Client: Which surface of the target does this nanobody cover?

Consultant: It covers a patch made mostly of loops, bordered by helical residues, on a U-box domain-containing protein from Emiliania huxleyi. The structures and binding outcomes here are all computed, and none is measured.

Client: Here is the target: MAVAKRPPSVEEEEPPADFVCPITTEVMSDPVMAADGQSYERMAIERWLATKSTSPLTGEELEFTRLFPNHTLRRVIRQWQETARS

And here is the starting nanobody: QVQLQESGGGLVQAGGSLRLSCTTSGFTSSIHRVSWFRQAPGEEREFVGAIIRKRGDTDYADSVKGRFTISRDNAKNTFYLQMNSLKTEDTAVYYCAALARLEDNPSRGRHYWGQGTQVTVSS

Numbering runs sequentially along each chain, without an antibody scheme. What does R55->N in the binder's CDR2 do?

Consultant: The modelled interaction gets much stronger, and this mutant becomes the running best. Both side chains lie against target G59 and hydrogen-bond to its backbone, while binder I52 loses its touch on that glycine. These contacts don't explain the gain, though a shorter side chain may be easier to hold in place.

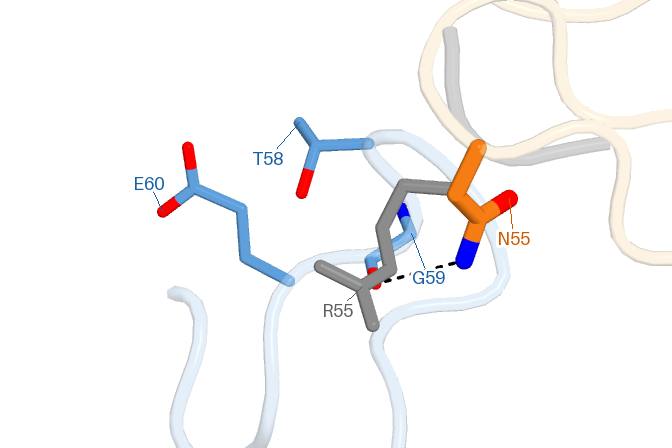
R55->N near target T58, G59 and E60, with the old side chain gray, the new one orange and target residues blue. Dashes in these pictures mark polar contacts in a single prediction; only those that persist from model to model count as bonds in the text.

Client: Keeping N55, what about I52->R in the same loop?

Consultant: This mutant ranks far lower. Isoleucine rests against target W48 and P56, whereas with arginine the nanobody cannot be placed reliably. A long, charged side chain probably suits those largely nonpolar rings poorly.

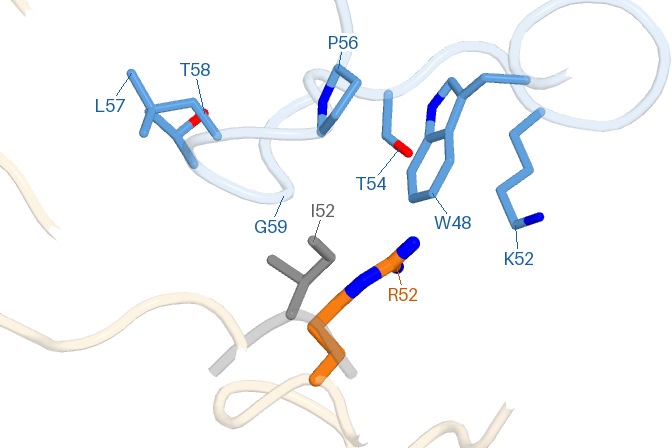
I52->R, with target residues including W48, P56 and L57.

Client: And R33->I, in CDR1?

Consultant: It is a much poorer predicted binder than the running best. Binder R33 contacts target I23 and donates a hydrogen bond to the backbone of target P56. Isoleucine's side chain cannot make that bond, a plausible cause, although there is no dependable model of the mutant complex to inspect.

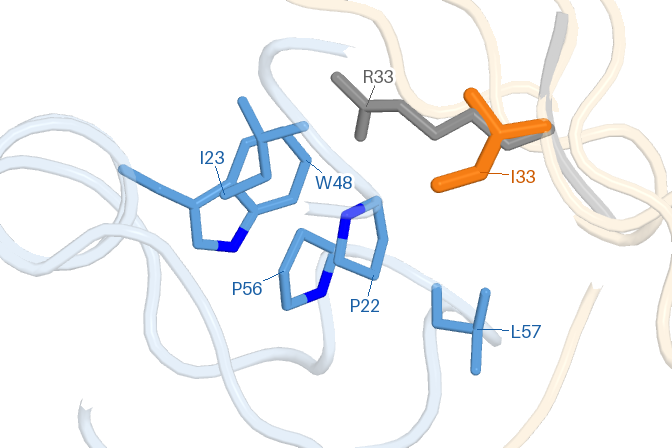
R33->I laid onto the earlier design's pose, near target I23 and P56.

Client: How does H111->F in CDR3 fare?

Consultant: The modelled interaction gets weaker. Histidine touches target P22 and T25 and hydrogen-bonds to the P22 backbone. Phenylalanine also reaches target V20 and C21 but gives up the bond, and binder R110 loses its salt bridge to target E14. The broader contact apparently fails to repay those polar losses.

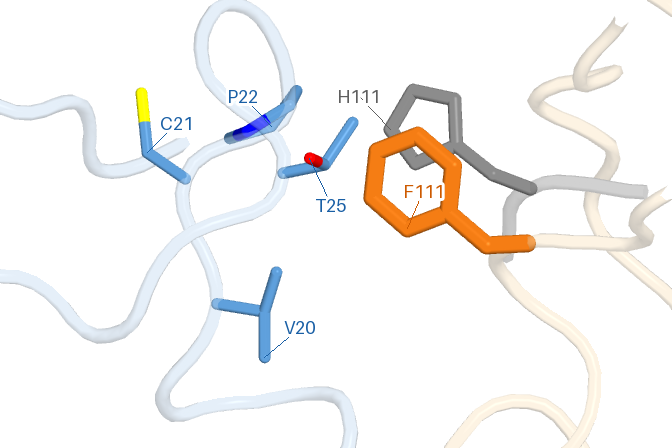
H111->F beside target V20, C21, P22 and T25.

Client: Back in CDR1, what comes of R33->V?

Consultant: Valine ranks far below the running best, and the prediction settles on no trustworthy arrangement. This short, branched side chain has no donor for the target P56 backbone, and it may also fall short of target I23.

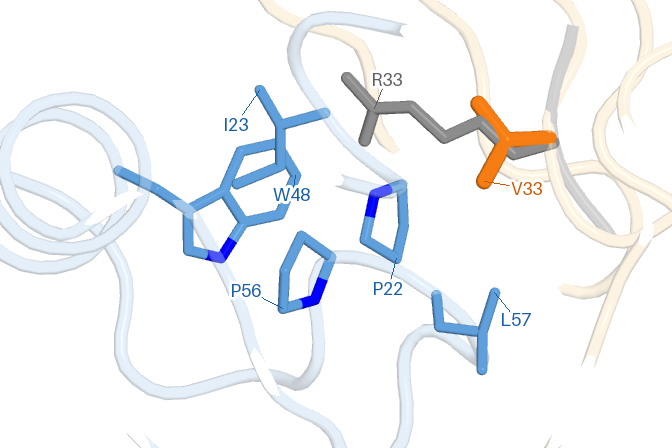
R33->V superimposed on the earlier design's pose, near target I23 and P56.

Client: What about the CDR3 substitution R108->K?

Consultant: The ranking is essentially unchanged, so the running best keeps arginine. In this model arginine leans on target D18, while lysine forms a salt bridge with it. Either puts a positive charge beside an acidic residue, which may be why the exchange matters little.

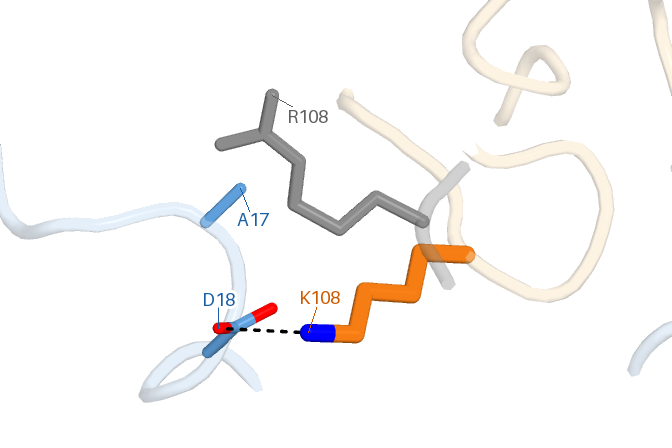
R108->K next to target A17 and D18.

Client: And R110->M, two residues along?

Consultant: That makes a poorer predicted binder. The salt bridge to target E14 gives way to contact with target A17. Methionine keeps much of arginine's length without its charge, and touching a small alanine seems inadequate compensation.

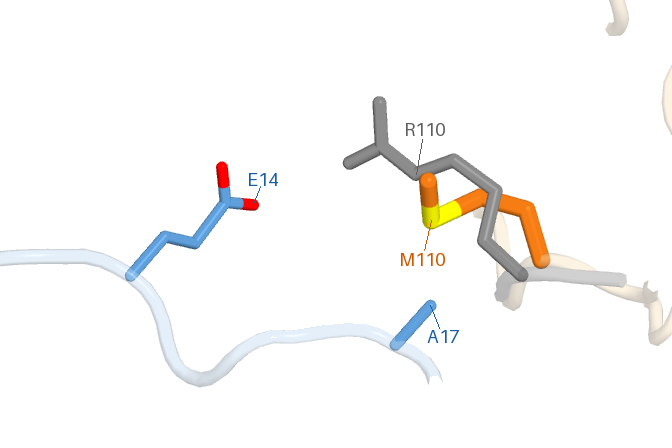
R110->M with target E14 and A17.

Client: What happens with H111->Q?

Consultant: The modelled interaction gets much weaker. Glutamine stays against target T25 but loses both the contact and the hydrogen bond with target P22. Binder R110 again loses its bridge to target E14, though binder K54 gains packing against target E60. Taken with phenylalanine, this suggests that histidine's combination of a ring and a hydrogen-bond donor suits this pose.

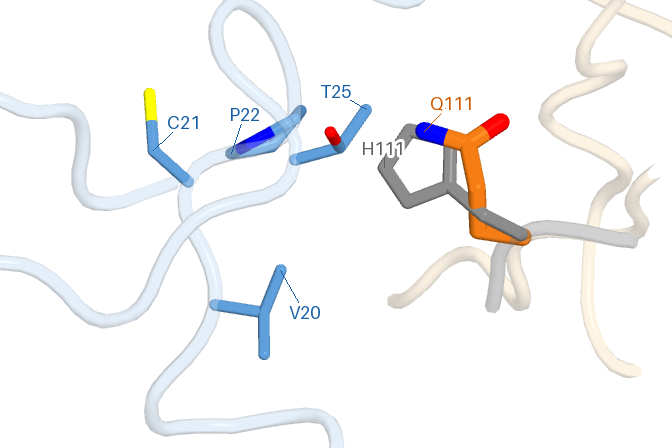
H111->Q beside target V20, C21, P22 and T25.

Client: How does I52->S in CDR2 compare?

Consultant: It ranks far lower than the running best, with no reliable placement on the target. Small, polar serine probably cannot cover target W48 and P56 as isoleucine does. Since the much larger arginine also fares badly, the likely shared problem is the loss of a well-fitting hydrophobic group.

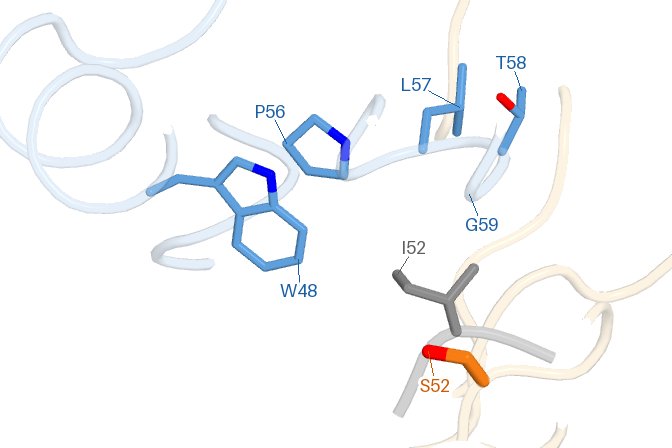
I52->S, with target residues including W48 and P56.

Client: And leucine in CDR1, R33->L?

Consultant: This is a far poorer predicted binder, and its docking is uncertain too. Three aliphatic substitutions now give the same result. The inference is that hydrophobic bulk cannot replace arginine's reach and its bond to the target P56 backbone.

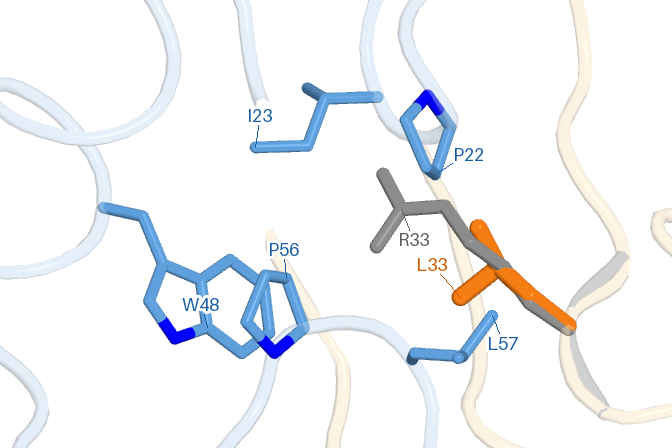
R33->L laid onto the earlier design's pose, near target I23 and P56.

Client: What does D59->I do in CDR2?

Consultant: The mutant ranks much lower. Binder D59 forms a salt bridge with target R47 and sits against target W48, while isoleucine yields no convincing complex. Losing the charge pair is a likely reason, especially as binder K65 places another positive charge near target R47.

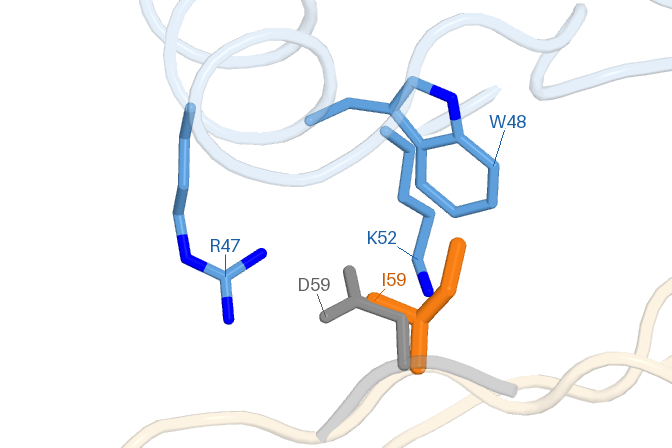
D59->I superimposed on the earlier design's pose, with target R47, W48 and K52.

Client: What about G109->L in CDR3?

Consultant: The modelled interaction gets stronger, and L109 joins N55 in the running best. Glycine only grazes target A17, whereas leucine settles against target L57. Adding a hydrophobic contact where there was no side chain plausibly accounts for the gain.

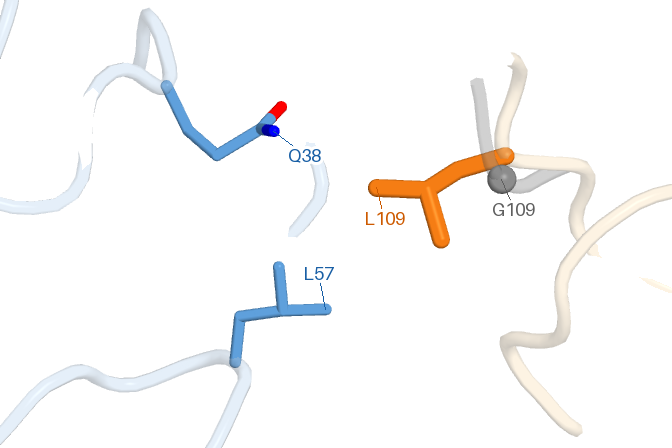
G109->L with target Q38 and L57.

Client: On that background, how does H32->W in CDR1 do?

Consultant: It ranks lower. Histidine contacts target L57, tryptophan contacts both that residue and target T58, and binder I52 also picks up target L57. The added contacts don't explain the decline, though the bulky ring may be awkward to accommodate.

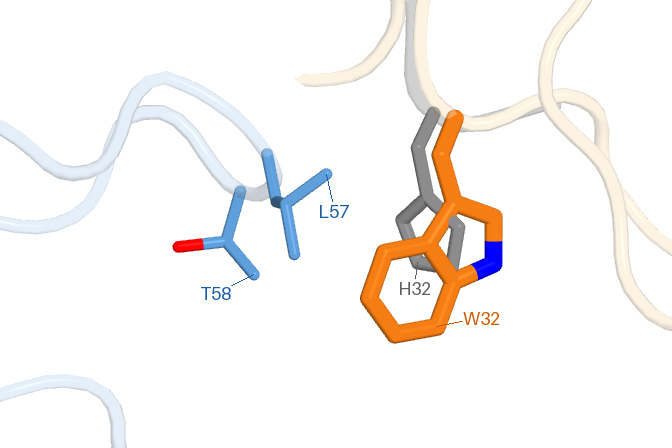
H32->W beside target L57 and T58.

Client: And L99->V, in CDR3?

Consultant: Valine gives a better predicted binder and is carried forward with N55 and L109. It touches target P22 and L57 as leucine does, but the pose shifts. Binder H32 gains target T58, binder I52 gains target L57, and binder R33 adds a hydrogen bond to the target P22 backbone. Meanwhile, binder H111 loses its own bond there and its contacts with target P22 and T25. The smaller side chain may let the nanobody seat more favorably overall.

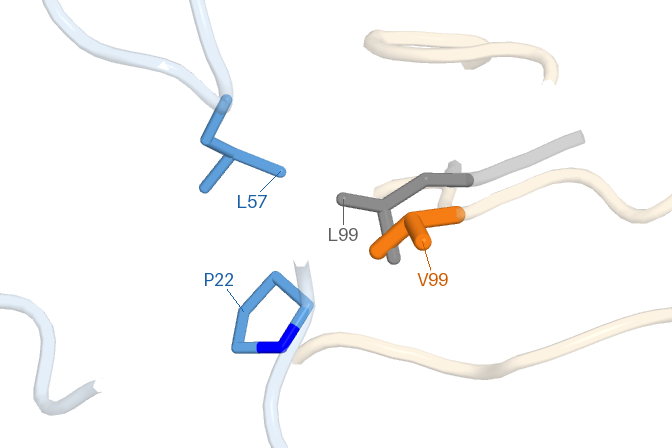
L99->V with target P22 and L57.

Client: What is the effect of N55->D in CDR2?

Consultant: The modelled interaction weakens. Asparagine hydrogen-bonds to the target G59 backbone, but aspartate hardly reaches that residue. Binder D57 trades its contact with target W48 and bond to target T54 for a salt bridge with target K52, and binder I52 loses target L57. Unlike asparagine and arginine, aspartate lacks a side-chain donor, which may unsettle the loop.

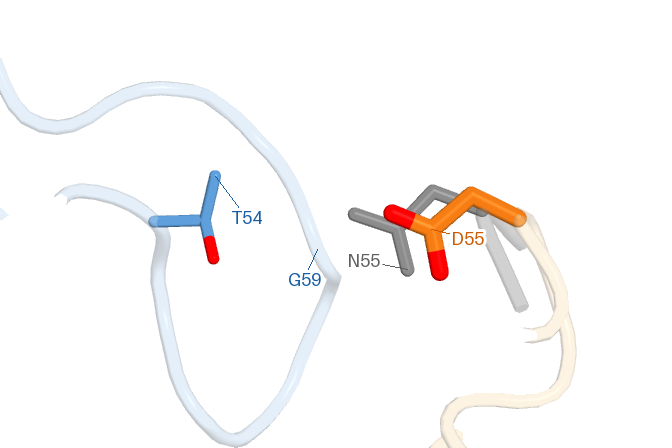
N55->D near target T54 and G59.

Client: How about V99->Y in CDR3?

Consultant: Tyrosine ranks lower than the running best. It still touches target P22 and L57, but the contacts that binder H32, R33 and I52 gain with valine disappear, and binder H111 returns to target P22 and T25. This fits the idea that larger residues here, leucine or tyrosine, prevent the seating valine allows.

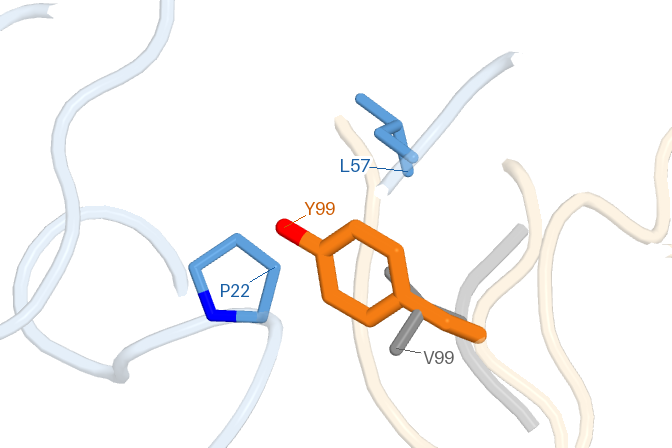
V99->Y with target P22 and L57.

Client: Which design is best overall?

Consultant: The one combining R55->N, G109->L and L99->V. It ranks far higher than the start, and its interface is predicted with confidence. Its sequence is: QVQLQESGGGLVQAGGSLRLSCTTSGFTSSIHRVSWFRQAPGEEREFVGAIIRKNGDTDYADSVKGRFTISRDNAKNTFYLQMNSLKTEDTAVYYCAAVARLEDNPSRLRHYWGQGTQVTVSS

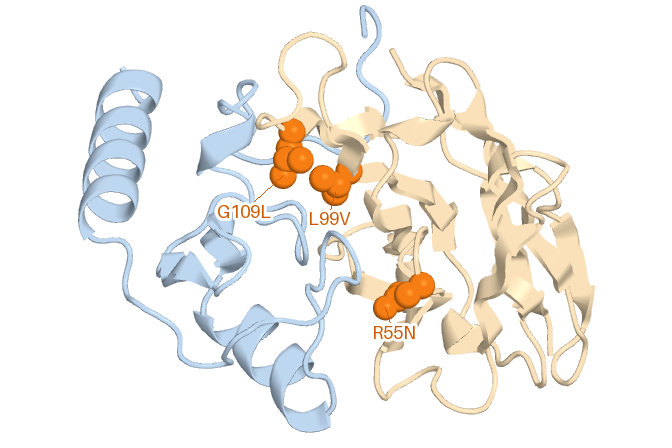
The whole final complex, with the target pale blue, the binder pale orange and side chains that differ from the start as orange spheres.

Client: So what does this target want from a binder?

Consultant: The predictions favor well-sized aliphatic side chains over the target's nonpolar patch of P22, W48, P56 and L57. On the binder, that means isoleucine at 52, a compact valine at 99 and leucine at 109. They also favor donors for the backbone of the target's loops, with binder R33 serving target P22 and P56, and binder N55 serving target G59. Binder D59 supplies a negative charge opposite target R47.

At binder position 108, arginine and lysine do about equally well. Binder R110 and H111 outrank their replacements, but those comparisons precede the pose shift. In the final model, the R110 salt bridge is absent and H111 rests on target V20.

On the binder, the predictions argue against aliphatic residues at 33, arginine or serine at 52, arginine or aspartate at 55, isoleucine at 59, and large aromatics at 32 or 99. Touching more of the target is not enough, and they favor side chains whose size and chemistry match the spot they face.